# Reshaping a minibinder against V-type ATP synthase subunit F

A phenylalanine, set in a helix beside a glycine, marked the modelled binding site on V-type ATP synthase subunit F from unclassified Candidatus Altiarchaeales. All structures and binding effects described here were predicted by computer, not measured in a laboratory.

Target sequence: MAQLYLIGDELTTTGFELAGVKKAYAATPDNIKQVLNEVKGDADIIAITNTLYEYAEESIKKIQSTGKIVIKIPDRSGGGEDIISKLIRDTVGFEIKSEKKKVVEGG

Starting binder, 86 residues: RRKLTRKEFIEVMKEFAQEYFREFREEVREDFPSLEGFRIETDEDGRFVFTPEGDEASSVMVIMLLGAFIAQMLRQLEERYEVIDD

Structure prediction before any mutation:
């Protein structure tokens, strides 16, 4: 029932869309305040990447004052040192597969 | 670094994502068995559909985990490819 909107840079939102998140909206530092204005009326939860968050702190404070939840999520320029980023690095451990195909020995 | 247009870089992301998100789903279930905050389904186009469920804290945690995973994937890809404007 809660409506979650995700806002990030274009490549990050593409990654979320590939994972099936339908409400992922690309924004830039120049237009983040406008994008927030457009989604805040329908959103219950706004997830915004760390870098874009820094350009919209005043807008975010106003949105939070209306009772909406705004969370900051990691991006590739950093997300601070939150525990969730550490858990992903330590537990998931994914690698790019095209690099580690050294077991290519048919004979 | 090899230079790719944004469109070409997205195609590379699609190749990794098809396998990575399946593994992400399995690893989250194994490593965080009590985490109930999302449902992952496959839509008619073969994409994973991520639907937050459960309480708000669980849903926030799942979204942050996915975000951190995507950030890591992008860091690895950007070490090998430079994205240029179309």
């Amino acid at each position: 029932m809660a409506q979650l909107y995700l806002i990030g840079d274009e490549l990050t939102t593409t990654g979320f869309e590939l994972a099936g998140v339908k409400k992922a909206y690309a924004a830039t530092p120049d237009n983040i305040k406008q994008v927030l204005n457009e989604v805040k009326g329908d959103a219950d939860i706004i997830a915004i990447t760390n870098t874009l968050y820094e350009y919209a702190e005043e807008s975010i404070k106003k949105i939070q004052s209306t009772g909406k939840i705004v969370i900051k999520i990691p991006d590739r320029s950093g997300g601070g040192e939150d525990i969730i980023s550490k858990l992903i690095r330590d537990t998931v451990g994914f690698e790019i597969k095209s690099e580690k195909k050294k077991v290519v020995e048919g004979g | 670094r090899r230079k790719l247009t944004r469109k070409e870089f997205i195609e590379v992301m699609k190749e990794f994502a098809q396998e990575y998100f399946r593994e992400f789903r399995e690893e989250v279930r194994e490593d965080f068995p009590s985490l109930e905050g999302f449902r992952i389904e496959t839509d008619e186009d073969g994409r994973f559909v991520f639907t937050p469920e459960g309480d708000e804290a669980s849903s926030v945690m799942v979204i942050m985990l996915l975000g951190a995973f995507i950030a890591q994937m992008l860091r690895q890809l950007e070490e090998r490819y430079e994205v240029i404007d179309d």

The binder's first helix lay along target L11, T14 and L18. Its second covered that phenylalanine, F16, and reached the target loop carrying D75 and R76. Each candidate was made by mutating the best design so far, and mutations were carried forward only where stated.

## E53S and L66R

The candidate with E53S and L66R ranked worse than the start. Binder L66 had rested against target F16 and A19; arginine exchanged A19 for V21, and the binder shifted. Position 53 had no steady contact in either form, so suspicion fell on the new charge in a nonpolar patch.

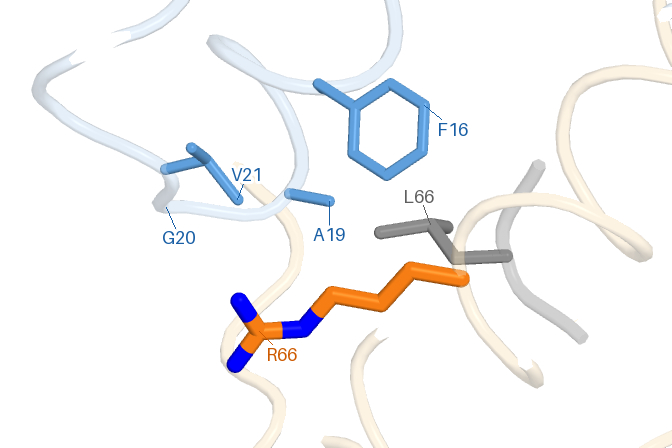
L66R, with the old side chain in gray, the new one in orange, and target F16, A19, G20 and V21 in blue. Each close-up shows one of several predicted models, with close polar atoms joined by dashes; only those that persist from model to model count as bonds in the text.

## A71K and R80K

A71K with R80K gave a large predicted loss. Binder A71 had sat against target D75 and R76, and binder R80 against target I96, but the candidate could not be placed reliably. Lysine may have been too long for the alanine's space, although neither mutation was isolated.

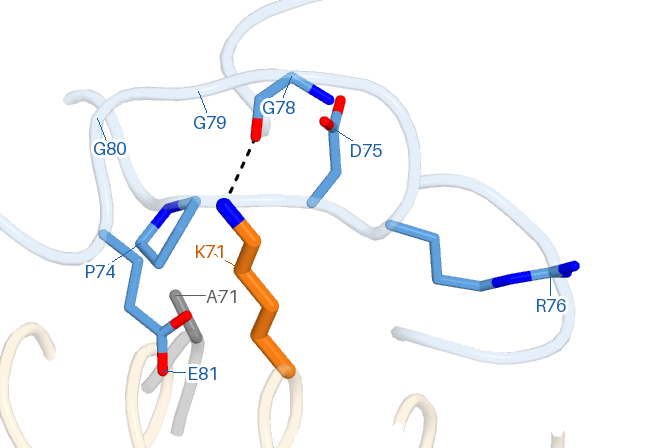
A71K beside target P74, D75 and R76.

## L66R

On its own, L66R was inferior by the score. Arginine still touched target F16 and A19 and added a hydrogen bond to the A19 backbone, but the binder moved. That bond probably did not repay the cost of drawing a charge out of water.

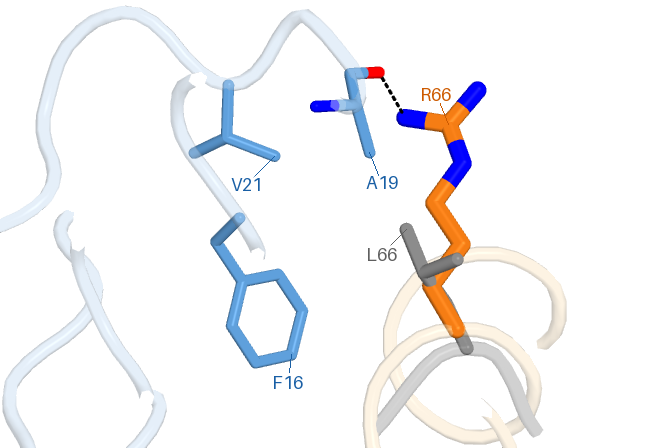
L66R with target F16, A19 and V21.

## E27I, D31N, L74R and E78I

Combining E27I, D31N, L74R and E78I ranked far worse. Binder L74 had touched target L11 and R76, and binder E78 had formed a salt bridge with that arginine. Removing the acid while adding a nearby positive charge plausibly caused repulsion, but no dependable structure emerged to show it.

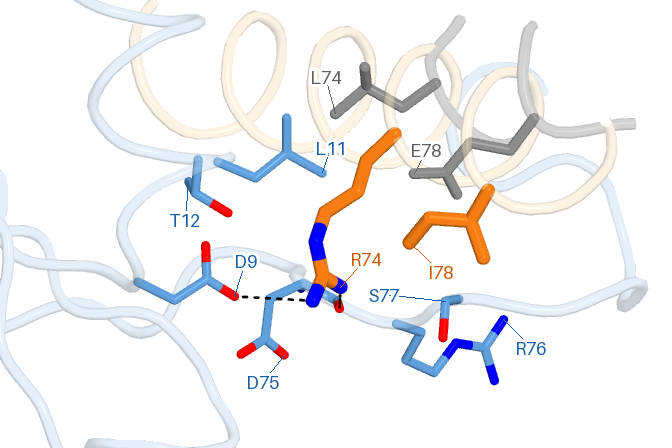
L74R and E78I near target L11, T12 and R76.

## A68L

A68L left the ranking about the same. Alanine had only grazed the target, whereas leucine settled against target P74, E81 and I84. There was apparently room here, but filling it brought no clear advantage, and alanine stayed.

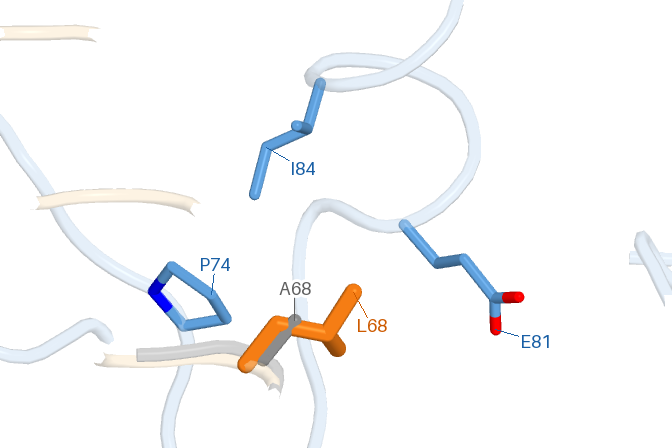
A68L near target P74, E81 and I84, with the old binder laid onto the new pose.

## I70V and Q76I

I70V with Q76I produced a predicted gain, and both were carried forward. In a shifted pose, binder V70 kept target G15 and F16 and added T12, while binder position 76 lost its contact with target I96. Elsewhere, binder E56 and I63 reached target I69 and I71, respectively, but binder R75 lost its hydrogen bonds to the target backbone. These mixed changes did not reveal which mutation helped.

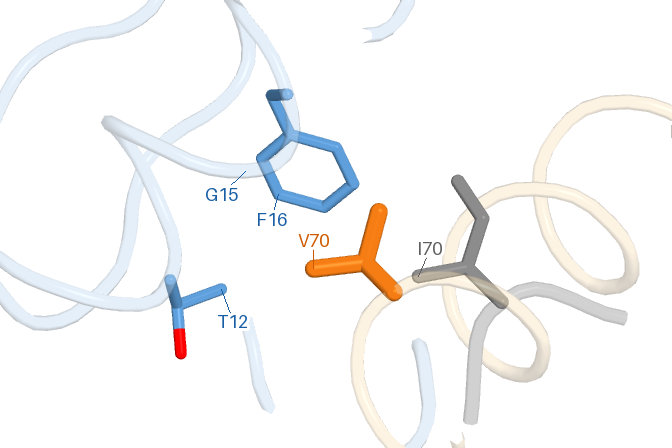
I70V beside target T12, G15 and F16.

## R6D, F21S, F32G and A68I

The set R6D, F21S, F32G and A68I was far inferior by the score. Binder R6 had paired with target E10, F21 had covered target L18 and A19, and F32 had met target T91 and V92. Reversing a charge and removing both rings probably stripped away too much, though the new arrangement was too uncertain to interpret.

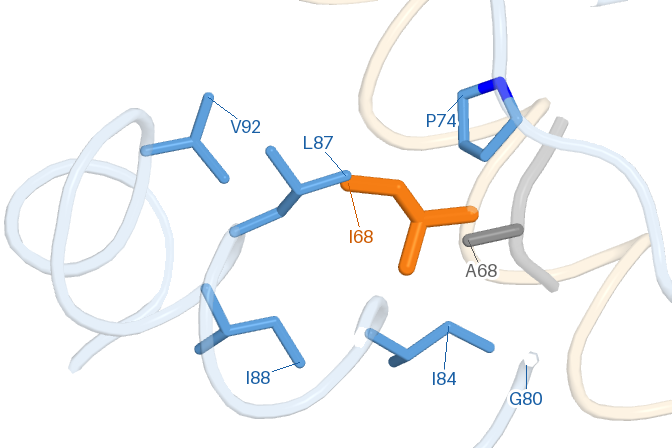
A68I among target P74, I84, L87 and I88.

## A71P

A71P ranked worse than the best design so far. Alanine had nestled against target D75 and R76; proline only brushed them as the binder moved. Proline cannot donate a backbone hydrogen bond and may have distorted the second helix.

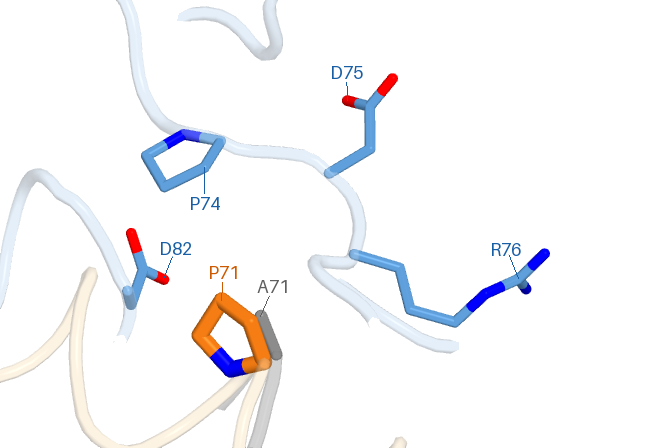
A71P facing target P74, D75 and R76.

## E56P and M61R

E56P with M61R scored about level and was not kept. Binder position 56 traded target I69 for I45, position 61 let go of target T91, and binder R75 gained a salt bridge with target E81. These changes may have cancelled out, or each mattered little.

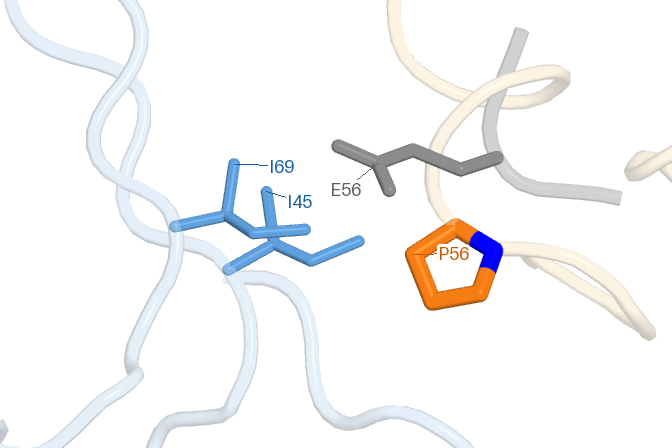
E56P with target I45 and I69, the old binder overlaid on the new pose.

## D43N and R75E

D43N and R75E together brought a predicted loss. Binder position 43 made no steady contact, while position 75 leaned on target R76 before and after. The contacts did not explain the result, though repulsion from target D75 or E81 was a possibility.

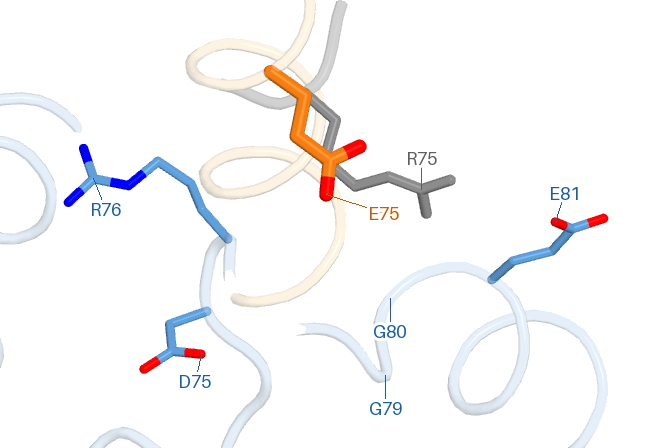
R75E near target D75, R76 and E81.

## E36K, A57E, S59I and V60I

The candidate carrying E36K, A57E, S59I and V60I ranked better and became the best design so far. Binder I59 reached target I45, where serine had made no steady contact, and I60 spread from target I71 to I69 as well. Binder F50 also gained a backbone hydrogen bond with target G20. Since positions 36 and 57 stayed out of contact, fuller hydrophobic coverage of the target's strands was the likeliest explanation, though no mutation was tested alone.

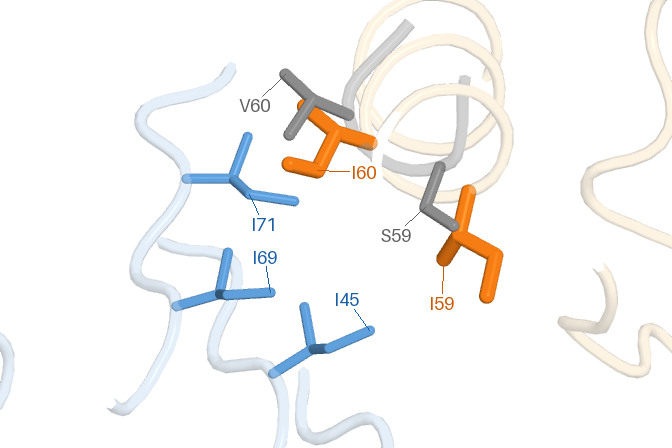
V60I and S59I with target I45, I69 and I71.

## E23K, P52G, G67A and A71R

Together, E23K, P52G, G67A and A71R were inferior by the score. Binder A67 gained a firmer touch on target F16 and I73, and R71 hydrogen-bonded to the backbone of target D75. However, position 52 lost target L4, the pose moved, and binder E78 no longer packed against target R76. Larger residues at 67 and 71 may have nudged the helix aside.

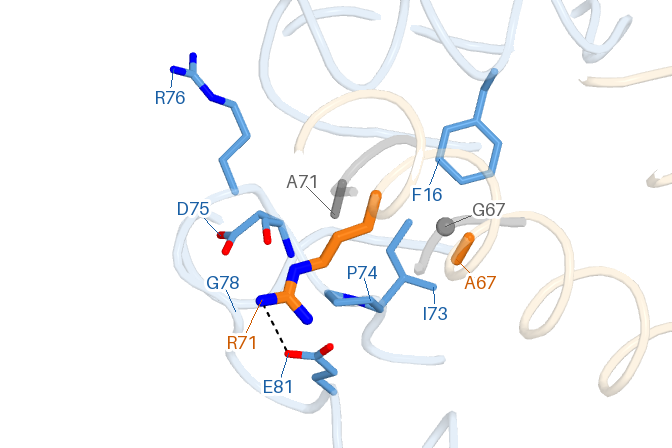
A71R and G67A near target F16, I73 and D75.

## F21V and A71P

A large predicted loss followed F21V with A71P. Binder V21 kept target A19 but no longer reached L18. Proline still met the target loop, yet binder R75 lost its hydrogen bond to the backbone of target D75. Both binder helices may therefore have fitted less well.

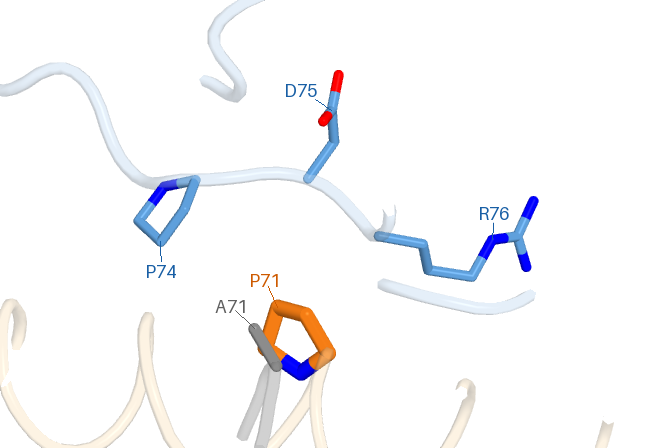
A71P beside target P74, D75 and R76.

## L66Q and A71D

With L66Q and A71D, the design ranked worse. Binder Q66 retained target F16 but lost A19, while D71 merely skimmed the target loop in a shifted pose. A polar amide on a nonpolar patch and an acid near target D75 were both plausible causes.

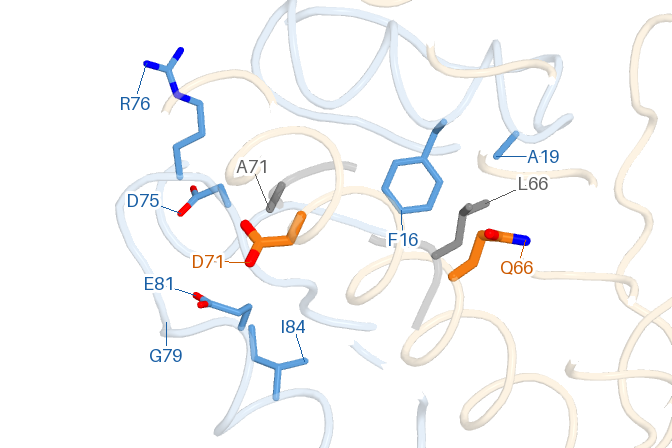
A71D and L66Q with target F16, A19, D75 and R76.

## K14P, D31L, L66D and R75Y

K14P, D31L, L66D and R75Y made a candidate that ranked far worse. Binder D66 lost target A19, and Y75 lay against target G80 and E81, giving up arginine's hydrogen bonds to the loop backbone. The binder also shifted. Those lost bonds, a charge against target F16 and a proline in the first helix could each have contributed.

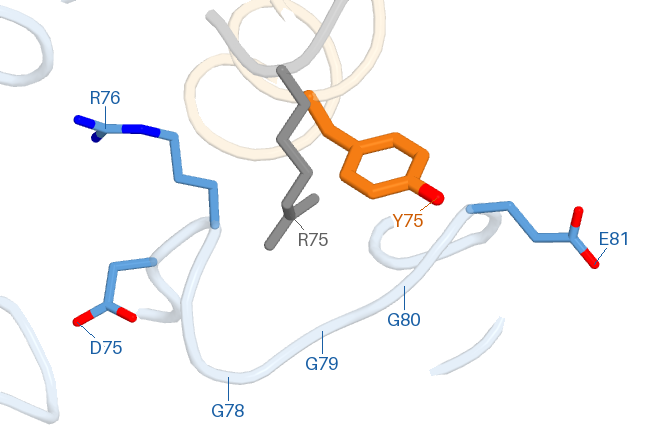
R75Y near target D75, R76, G80 and E81.

## V70I

V70I, which restored the starting residue, was superior by the score and was kept. Isoleucine touched target T12, G15 and F16, just as valine had. Its extra carbon may have better filled the space over that glycine, which has no side chain. The result hinted that Q76I had driven the earlier paired gain, although the surrounding sequence had since changed.

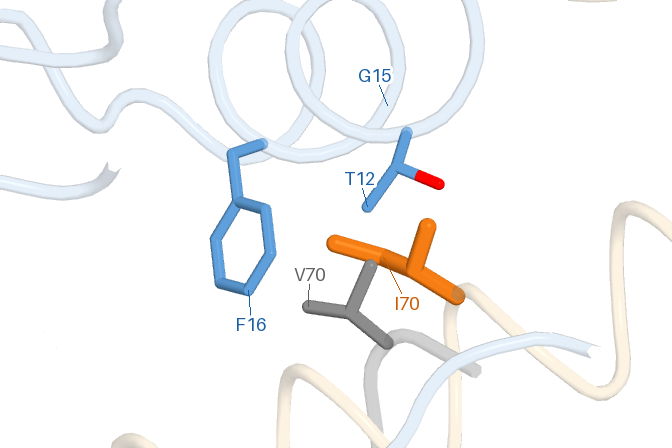
V70I beside target T12, G15 and F16.

## E53S and A71P

Pairing E53S with A71P led to a large predicted loss. Binder position 53 again made no steady contact, and proline kept alanine's partners, target D75 and R76. Nearby, however, binder A68 lost target P74, I70 lost target T12, and R75 lost its bond to the backbone of target D75, consistent with a disturbed helix.

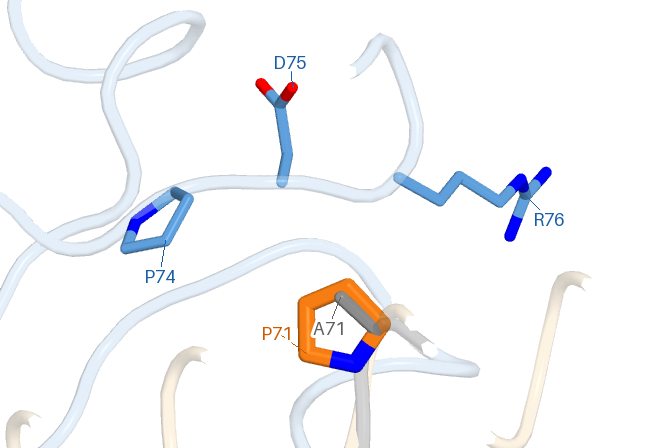
A71P with target P74, D75 and R76.

## E53S and L66R

On this background, E53S with L66R was far inferior by the score. Arginine again swapped target A19 for V21 as the binder moved. Binder A17 and F21 came away from target L18, suggesting that a mismatch on the second helix could unseat the first.

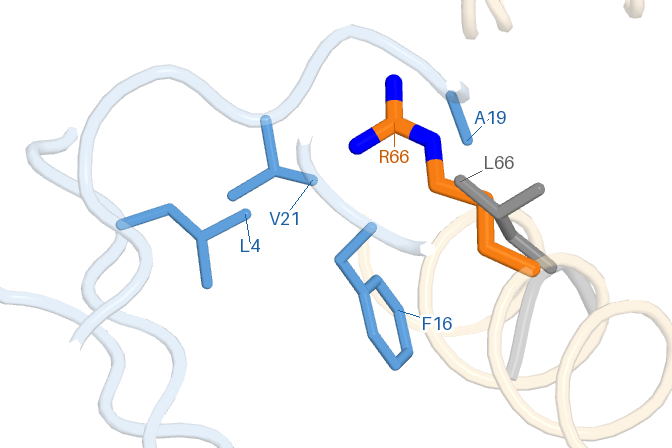
L66R among target L4, F16, A19 and V21.

## D31N, L66V, G67P and L74M

The combination of D31N, L66V, G67P and L74M ranked far worse. Binder L66 had covered target F16 and A19, G67 had lain just within reach of target F16 and P74, and L74 had met target L11 and R76. The candidate gave no trustworthy pose. A mid-helix proline was a likely cause, but its effect could not be separated from the others.

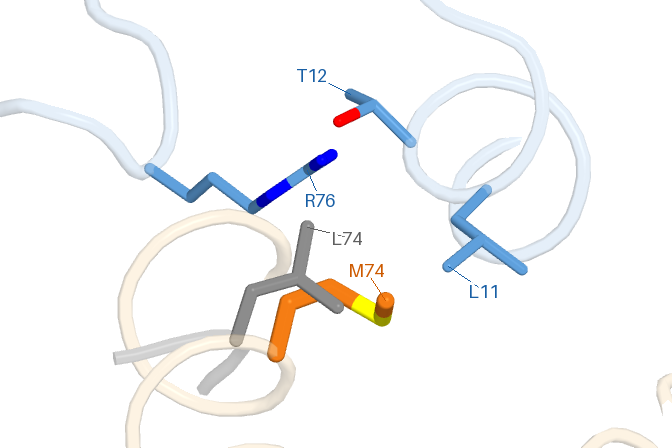
L74M near target L11, T12 and R76.

## The design with E36K, A57E, S59I, V60I and Q76I

The overall best was the candidate produced by V70I. It ranked far better than the start and had a confidently predicted interface.

Final sequence: RRKLTRKEFIEVMKEFAQEYFREFREEVREDFPSLKGFRIETDEDGRFVFTPEGDEESIIMVIMLLGAFIAQMLRILEERYEVIDD

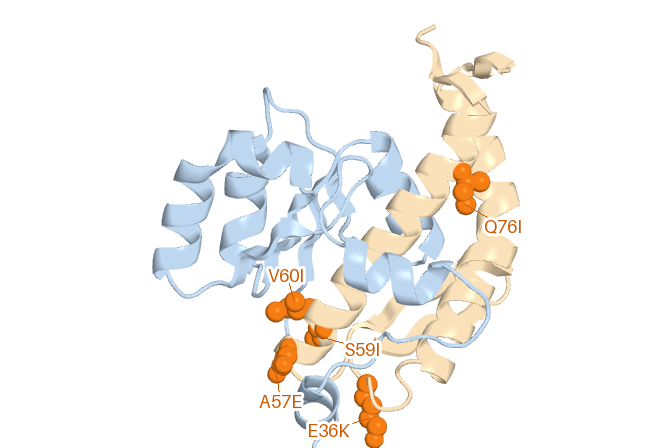
The whole final complex, with the target in pale blue, the binder in pale orange, and side chains that differ from the start as orange spheres.

## What this target wants from a binder

The predictions favored a hydrophobic center, with binder L66 and I70 over target F16 and its neighbors. Binder F9, I10, M13, A17 and F21 extended that nonpolar cover along the same target helix. Isoleucines at binder positions 59 and 60, favored as part of a group, covered target I45, I69 and I71.

At the target's D75–R76 loop, the preferred designs kept a small alanine at binder position 71, leucine at 74 and arginine at 75, which bonded to the loop backbone. They also kept complementary charges, with binder E78 facing target R76 and binder R6 facing target E10, although neither pair was tested alone.

The predictions argued against charged or polar residues at binder position 66 and against proline or larger, charged residues at 71. Proline within the contacting stretches of either helix accompanied predicted losses, except at position 56, and extra bulk at 68 offered no computed benefit.